# Replacements in an antibody Fv against gamma-glutamylcyclotransferase

The target is a bacterial gamma-glutamylcyclotransferase: MKHPKVWTFFYGSYINLNVLHQVDLVPEHYEVARLNGFDIQIRPLANLVRSDQHCVYGIVATATHDELKRLYAHAEHVLGGVYLPEAVLTVTPDRAIRPALCYISPSMNTKPAANDYIDRIVGPARKFGFPTWYIDRLERFRP

The starting Fv, numbered sequentially along each chain, is: VH: EVQLVESGGGLVQPGGSLRLSCAASGFTFSFPQMHWVRQAPGKGLEWVAAIILYNDKTYYADSVKGRFTISADTSKNTAYLQMNSLRAEDTAVYYCSRGYFVTDDVVWGQGTLVTVSS VL: DIQMTQSPSSLSASVGDRVTITCRASQDIGRLLAWYQQKPGKAPKLLIYSADTLQSGVPSRFSGSRSGTDFTLTISSLQPEDFATYYCQQYIKKPWTFGQGTKVEIK

Here is the predicted structure of the unmutated complex.
């Protein structure tokens, strides 16, 4: 029986494909994407807030619902973050609109991010070629 | 490279309290999680408690909820397990273990013995 | 809670033997399973994580595999230093749970 796949937008430490593979999430397809109308916050974990004047860079990837359940159980039990899905519209490099799920934490106790956690986002972000100004934005979350 | 050293074990009466420490060396207390795992004499491994260092979220096994408290002081590279209302069944070697983002670099300490006996 | 059922509970083997230990999870854990080796009086030592990835410094005679919720640790040619107790552990969610252990003894 085939399991339906959905596009999911990752913007935190899960933009690293090696991490996805280690939790048994193997995307058939993925690419860089931008999400308008949100701003990234990393305090202490990656999260999004709505903002008319900002955008977020990330990766859209295909996943089954079972794969996403495993991934976000990992988020809760390894990172301590509880994330819930919302529907969003992402923009791909060829300017196509790609609907996706985006997992956002409804609340998070504010605390400075750990340096190693920022490294887990910045490293893959550089490898995917996110804009330099965006990488600089991510770096400013370092304590 | 990274080492974990437990301390604070010993003999204690039922109903008593004991505080275990887990000191990290080989430098940074910069990993996602610290765990306490215990092993009763001749028995298998039992997970006890965890703290996620990113946000201080804590988790406890049902057998110790309300009696044990895990905490960490990142400035001292040390995690703690405060054990109150101790029972004979808490007798075990207590190990601390660090968890990594995807457990590709797990480290265990040598263990410290806790004996709860009259 | 996720139960980990490990078998056998003990086995006897000779140096050079191929040894296989199995572990079954009570629910889907993906690949989030680790294998540990423990010698008497010592802390557990991580051998394998993510079901089949060897930890740095672990000899290649150790291997892991997965079929659904069934996981296997294999020692292709048992060495004298491999006589120990082996545990599987799931780490998808807390509480972490371990198998009851498999004691590998010299024949």
């Amino acid at each position: 029986m085939k399991h339906p796949k959905v596009w999911t937008f990752f913007y935190g430490s899960y933009i690293n494909l090696n991490v996805l593979h280690q939790v048994d999430l193997v995307p058939e397809h993925y690419e860089v994407a931008r999400l308008n109308g949100f701003d990234i916050q990393i305090r202490p974990l990656a999260n999004l807030v709505r903002s008319d004047q900002h955008c977020v860079y990330g990766i859209v990837a295909t996943a089954t619902h079972d794969e996403l359940k495993r991934l976000y159980a990992h988020a809760e039990h390894v990172l301590g973050g509880v994330y819930l899905p919302e529907a969003v519209l992402t923009v791909t490099p060829d300017r196509a609109i790609r609907p996706a799920l985006c997992y956002i934490s409804p609340s998070m106790n504010t605390k400075p991010a750990a340096n190693d956690y920022i490294d887990r986002i910045v490293g893959p972000a550089r490898k995917f070629g996110f804009p330099t100004w965006y990488i600089d934005r991510l770096e400013r979350f370092r304590p | 490279e990274v080492q974990l050293v437990e301390s604070g074990g010993g003999l204690v009466q039922p109903g008593g309290s004991l505080r275990l420490s887990c000191a990290a060396s080989g430098f940074t207390f910069s990993f996602p999680q610290m765990h306490w795992v215990r092993q009763a004499p001749g028995k298998g491994l039992e997970w006890v408690a965890a703290i996620i260092l990113y946000n201080d979220k804590t988790y406890y096994a049902d057998s110790v909820k309300g009696r044990f408290t895990i905490s960490a002081d990142t400035s001292k590279n040390t995690a703690y397990l405060q054990m109150n209302s101790l029972r004979a069944e808490d007798t075990a070697v207590y190990y601390c273990s660090r968890g990594y983002f995807v457990t590709d670099d797990v480290v265990w300490g040598q263990g410290t013995l806790v004996t709860v006996s009259s | 809670d996720i139960q980990m059922t490990q078998s056998p509970s003990s086995l006897s083997a000779s140096v050079g033997d191929r040894v296989t230990i199995t572990c079954r999870a009570s629910q889907d854990i993906g690949r989030l399973l680790a294998w540990y080796q423990q010698k008497p009086g010592k802390a557990p030592k991580l051998l394998i994580y993510s079901a089949d990835t060897l930890q740095s410094g672990v000899p290649s005679r150790f291997s892991g595999s997965r079929s659904g919720t069934d996981f296997t640790l294999t020692i292709s040619s048992l060495q004298p230093e491999d006589f120990a107790t082996y545990y599987c552990q799931q780490y998808i969610k807390k509480p972490w749970t371990f198998g009851q252990g498999t004691k590998v003894e010299i024949k």

All structures and binding outcomes here are computational predictions, not experimental measurements.

## VH Y54W with VL I92L and K94L

The candidate with VH Y54W, VL I92L and VL K94L has lower predicted affinity than the starting design. VH Trp54 shifts toward target Pro44 and Met108, abandoning the tyrosine's hydrogen bond to Asp116. VL Leu94 loses the hydrogen bonds to target His77, while VL Leu92 still meets target Arg70. The start remains the current lead.

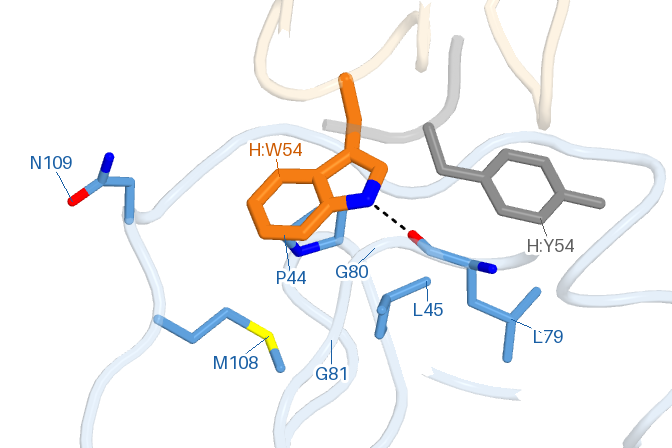
VH Y54W near target Pro44, Leu45 and Met108, with the old side chain gray, the new orange and target residues blue. These views use one predicted model apiece and draw its polar contacts as dashes; the text goes by what most predictions agree on, which may be fewer bonds.

## VH I52F and Y100L

Modelled binding of the VH I52F and Y100L candidate is severely impaired. In the current lead, VH Ile52 rests against target Leu79 and Gly80, and VH Tyr100 against target Arg120. The candidate cannot be placed reliably, so its contacts are unknown.

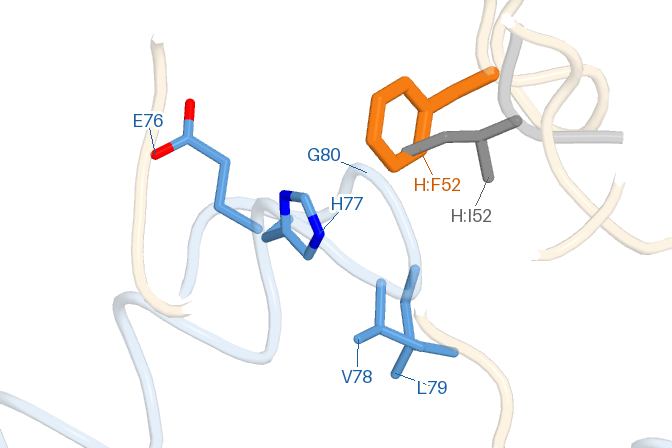
VH I52F beside target Glu76 through Gly80.

## VH I52K and Y54L

VH I52K and Y54L send predicted binding sharply down. No dependable complex emerges. Lysine may place a charge against the nonpolar target Leu79, and leucine cannot reproduce the hydrogen bond from VH Tyr54 to target Asp116.

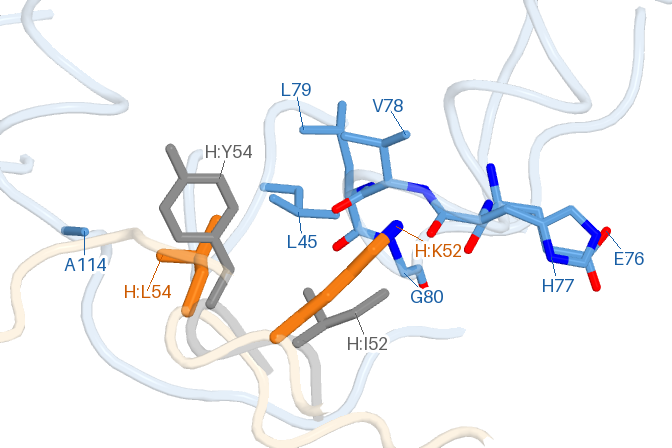
VH I52K and Y54L, overlaid on the current lead's pose, near target Leu45, Leu79 and Ala114.

## VH Q33L, I52W and Y100W

If the Fv receives VH Q33L, I52W and Y100W, it is expected to bind far less strongly. The original residues touch target Val78, Leu79, Gly80 and Arg120; the new arrangement is uncertain. Every replacement of VH Ile52 accompanies a large loss, suggesting a constrained site, although none is tested alone.

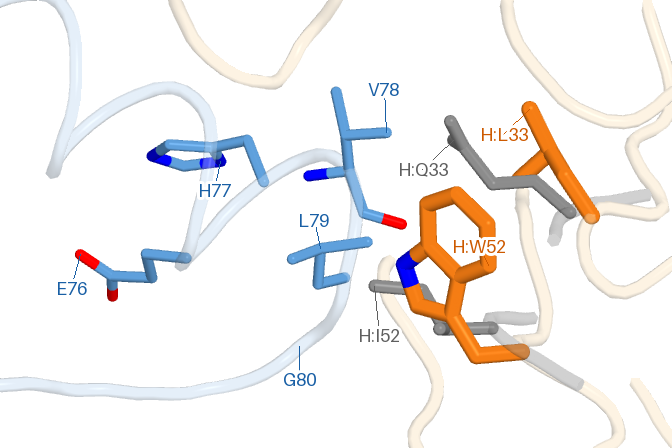
VH I52W and Q33L, overlaid on the current lead's pose, beside target Glu76 through Gly80.

## VH N55H and Y59R

With VH N55H and Y59R included, the Fv is predicted to fall far short of the current lead. VH Asn55 and Tyr59 originally hydrogen-bond to the target backbone at Gly80 and Glu76, respectively. Disturbing these bonds may matter, but the model offers no trustworthy geometry.

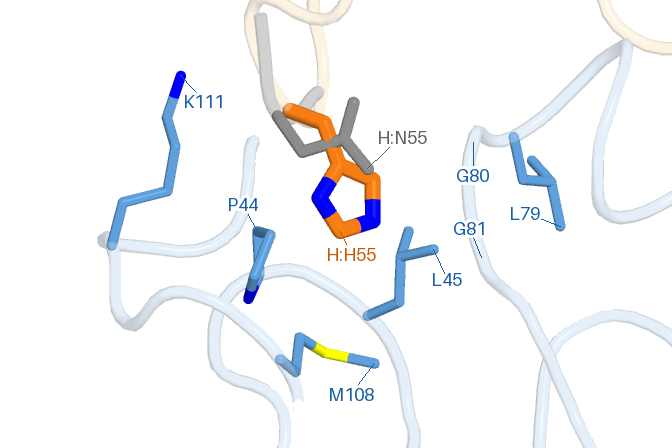
VH N55H near target Pro44, Gly80 and Met108.

## VH Y100R with VL G30A and K93F

Against the current lead, the candidate with VH Y100R, VL G30A and VL K93F binds more tightly in the model. VL Phe93 covers target Ala73, His74 and His77, where lysine reached only His77, and VL Ala30 settles against target Val23 and Asp24. This added packing plausibly outweighs two losses: VH residue 100 leaves target Arg120, and VH Tyr54 gives up its bond to target Asp116. All three replacements are carried forward.

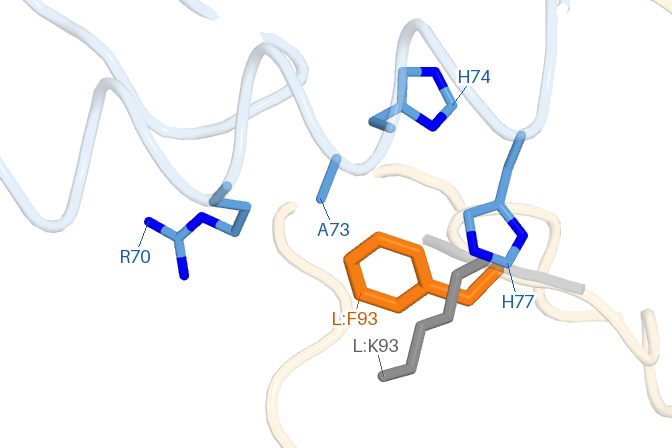
VL K93F beside target Arg70, Ala73, His74 and His77.

## VH D56A with VL A30N and F93Y

For VH D56A with VL A30N and F93Y, computed affinity is lower. VL Tyr93 retains only target His77, perhaps because its hydroxyl fits the helix surface poorly. VL Asn30 keeps alanine's partners, VH Ala56 loses a marginal contact with target Lys111, and the salt bridge from VL Asp28 to target Arg70 disappears.

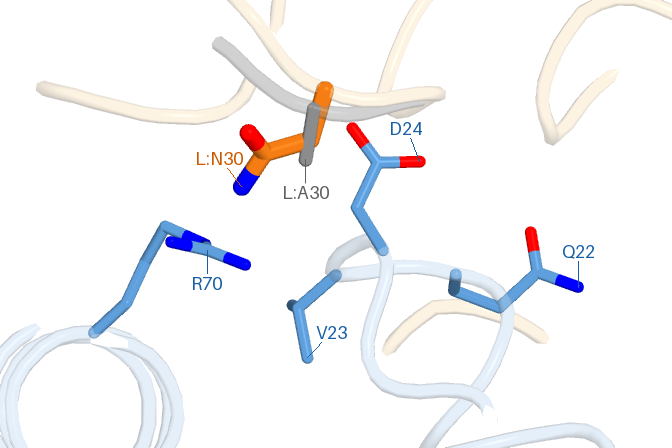
VL A30N near target Val23, Asp24 and Arg70.

## VH N55M with VL K94L

Predicted binding of the VH N55M and VL K94L candidate is improved. VH Met55 trades a hydrogen bond to target Gly80 for packing among Pro44, Leu45, Gly80 and Met108, a largely nonpolar patch that should suit a flexible hydrophobic side chain. VL Leu94 lies against target His77 and still bonds to it through its own backbone. Both replacements join the current lead.

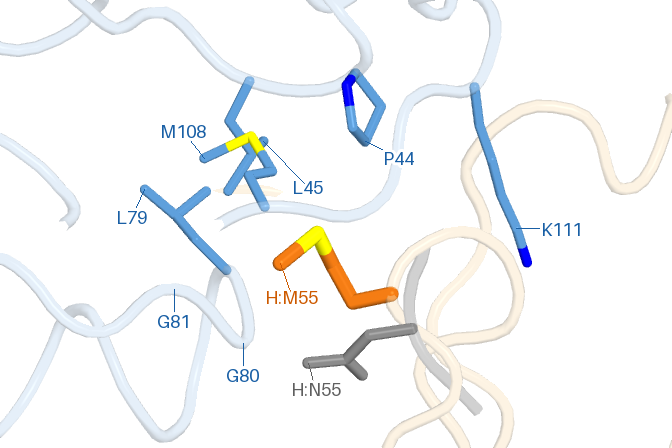
VH N55M among target Pro44, Leu45, Gly80 and Met108.

## VH F101Y and V102L with VL L94V

VH F101Y, VH V102L and VL L94V leave modelled binding about level. These conservative replacements preserve contacts with target Val19, His77, Leu79 and Arg120. VH Tyr101 also reaches target Val78 and forms a backbone hydrogen bond to Arg120, without evident benefit. The current lead stands.

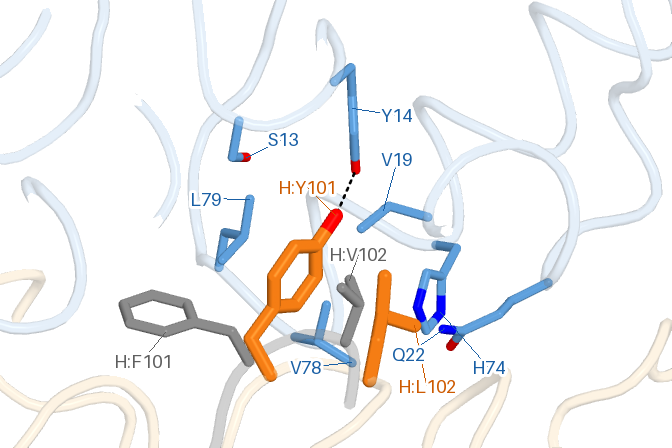
VH F101Y and V102L near target Val19, Val78 and Leu79.

## VH M34S and T103S with VL R31N

Given VH M34S, VH T103S and VL R31N, the Fv is expected to bind much less strongly. VL Asn31 loses arginine's packing against target His21 and Gln22 and the backbone pairing with Gln22, while VH Ser103 loses a glancing contact there. The whole Fv shifts. VH residue 34 makes no lasting target contact in either form, so any effect is probably indirect, through loop support.

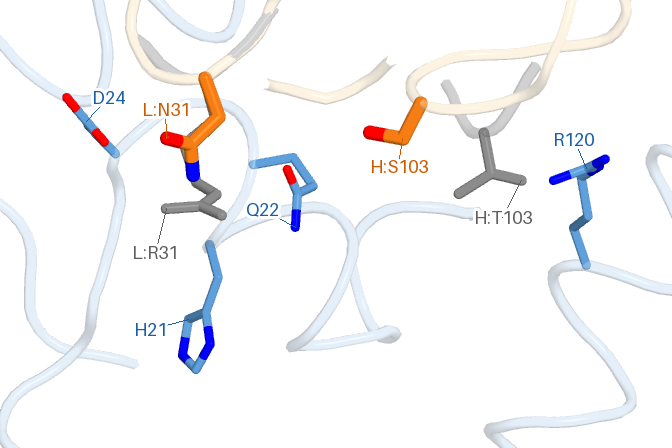
VL R31N and VH T103S with target His21, Gln22, Asp24 and Arg120.

## VH F31Y, Q33Y and Y54V

Carrying VH F31Y, Q33Y and Y54V, the Fv is predicted to track the current lead closely. VH Tyr31 loosens from target Ala114 and Tyr117, VH Tyr33 loses a hydrogen bond to target Val78, and VH Val54 keeps target Pro44 but not Leu45. These losses do not explain the even outcome, and the candidate is not adopted.

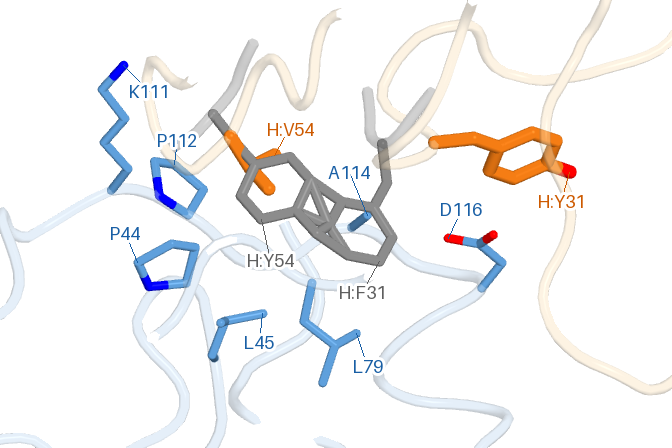
VH Y54V and F31Y near target Pro44, Leu45, Ala114 and Asp116.

## VH M55F with VL A30L

Compared with the current lead, the VH M55F and VL A30L candidate binds far more weakly in the model. VH Phe55 leaves target Pro44 and spreads toward Leu79, Gly81 and Asn109. VL Leu30 exchanges target Val23 for Arg70, and neighbouring VL Arg31 loses its backbone bond to target Gln22. Extra bulk at either site may disturb the fit.

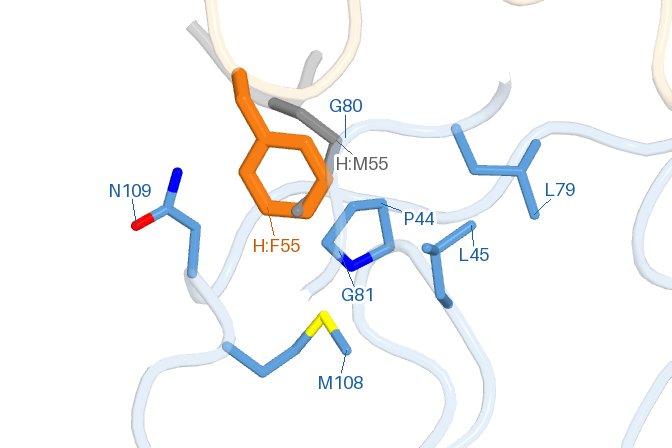
VH M55F among target Pro44, Leu45, Gly80 and Met108.

## VH Y54Q with VL A30R

The candidate with VH Y54Q and VL A30R has lower predicted affinity. VH Gln54 exchanges target Leu45 for Ala114. VL Arg30 forms a salt bridge with target Asp24 but approaches the positive Arg70. That repulsion may contribute, as may the loss of the VL Asp28 bridge to target Arg70 and the VL Arg31 backbone bond.

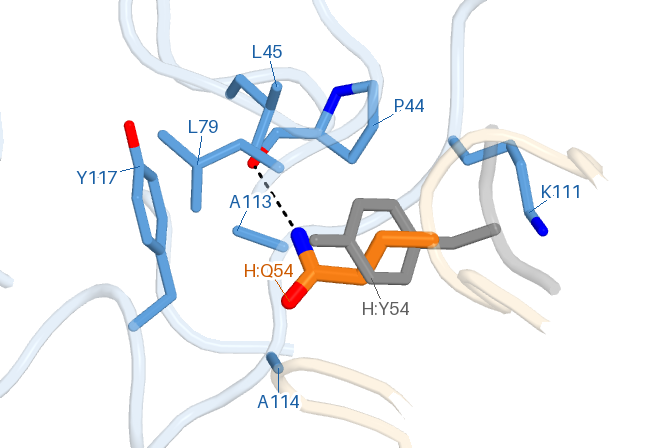
VH Y54Q near target Pro44, Leu45 and Ala114.

## VH F101W with VL F93S

With VH F101W and VL F93S, computed binding is impaired. VH Trp101 extends to target Ser13, Tyr14, Val19 and Val78, but VL Ser93 relinquishes target Ala73 and His74, and VL Ile92 loses its backbone bond to that histidine. Uncovering this helix may cost more than tryptophan supplies.

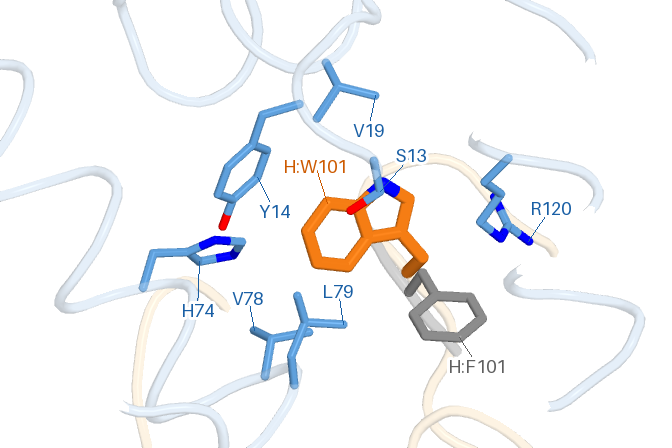
VH F101W among target Tyr14, Val19, Leu79 and Arg120.

## VH R100Y and T103D

VH R100Y and T103D move predicted binding up. Restoring VH Tyr100 removes a positive charge near target Arg120 and supplies a ring against Arg120 and Val78. VH Asp103 forms a salt bridge to the same arginine, whereas threonine only grazed target Gln22. Better charge matching is a likely explanation, even though VH Phe101 loses its packing. Both replacements are retained.

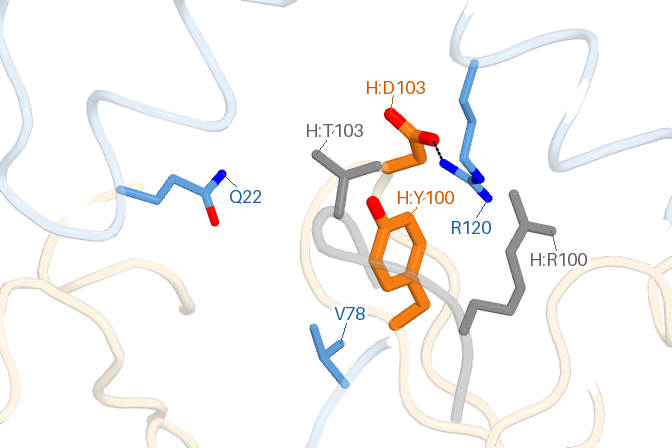
VH R100Y and T103D with target Gln22, Val78 and Arg120.

## VH S30R, Y59F and Y100R

If VH S30R, Y59F and Y100R are introduced, the Fv is expected to bind about as strongly. VH Arg30 meets target Asp116 more fully than serine, VH Phe59 lacks the hydroxyl that bonded to target Glu76, and VH Arg100 leaves target Arg120. Renewed packing by VH Phe101 may compensate. The current lead is kept.

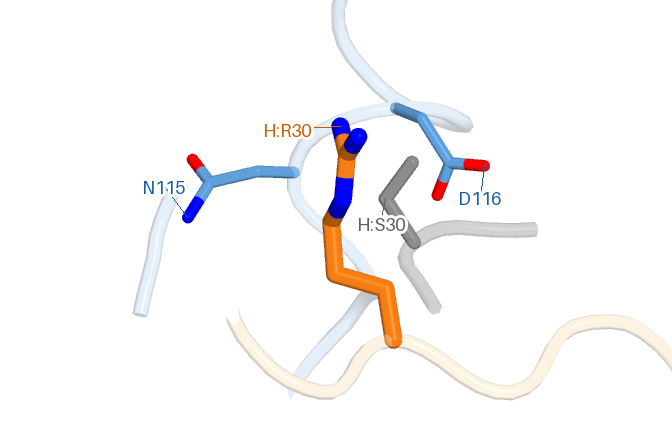
VH S30R beside target Asn115 and Asp116.

## The resulting design and the target's preferences

The best design carries VH N55M and T103D with VL G30A, K93F and K94L. Its interface is confidently modelled, and its predicted binding is far better than that of the start.

Its sequence is: VH: EVQLVESGGGLVQPGGSLRLSCAASGFTFSFPQMHWVRQAPGKGLEWVAAIILYMDKTYYADSVKGRFTISADTSKNTAYLQMNSLRAEDTAVYYCSRGYFVDDDVVWGQGTLVTVSS VL: DIQMTQSPSSLSASVGDRVTITCRASQDIARLLAWYQQKPGKAPKLLIYSADTLQSGVPSRFSGSRSGTDFTLTISSLQPEDFATYYCQQYIFLPWTFGQGTKVEIK

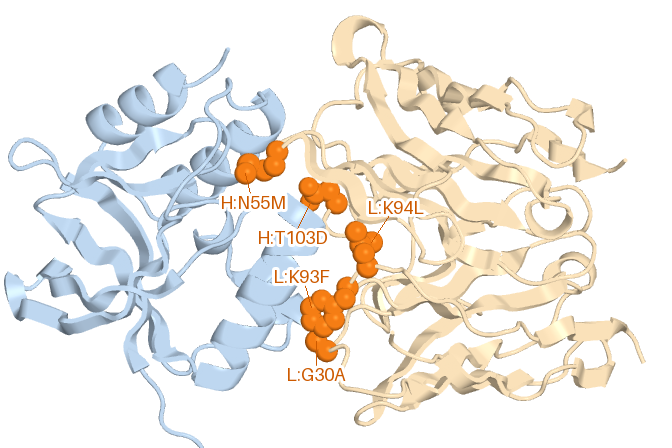
The final complex, with the target pale blue, the Fv pale orange and side chains differing from the start as orange spheres.

Because replacements always come in groups, individual preferences remain inferences. The predictions favor flexible, nonpolar VH Met55 against target Pro44, Leu45 and Met108, and acidic VH Asp103 opposite target Arg120. On VL, they favor Phe93 across the helix bearing target His74, small Ala30 beside target Val23, and leucine or valine at position 94 against target His77.

They also favor preserving VH Ile52 and VL Arg31, whereas VH positions 54, 59 and 100 tolerate some change, depending on context. The changes to avoid are bulk or charge at VH 52, rings at VH 55, larger residues at VL 30 and hydroxyl-bearing residues at VL 93. Reaching more of the target does not in itself improve predicted binding, particularly when backbone hydrogen bonds are lost in exchange.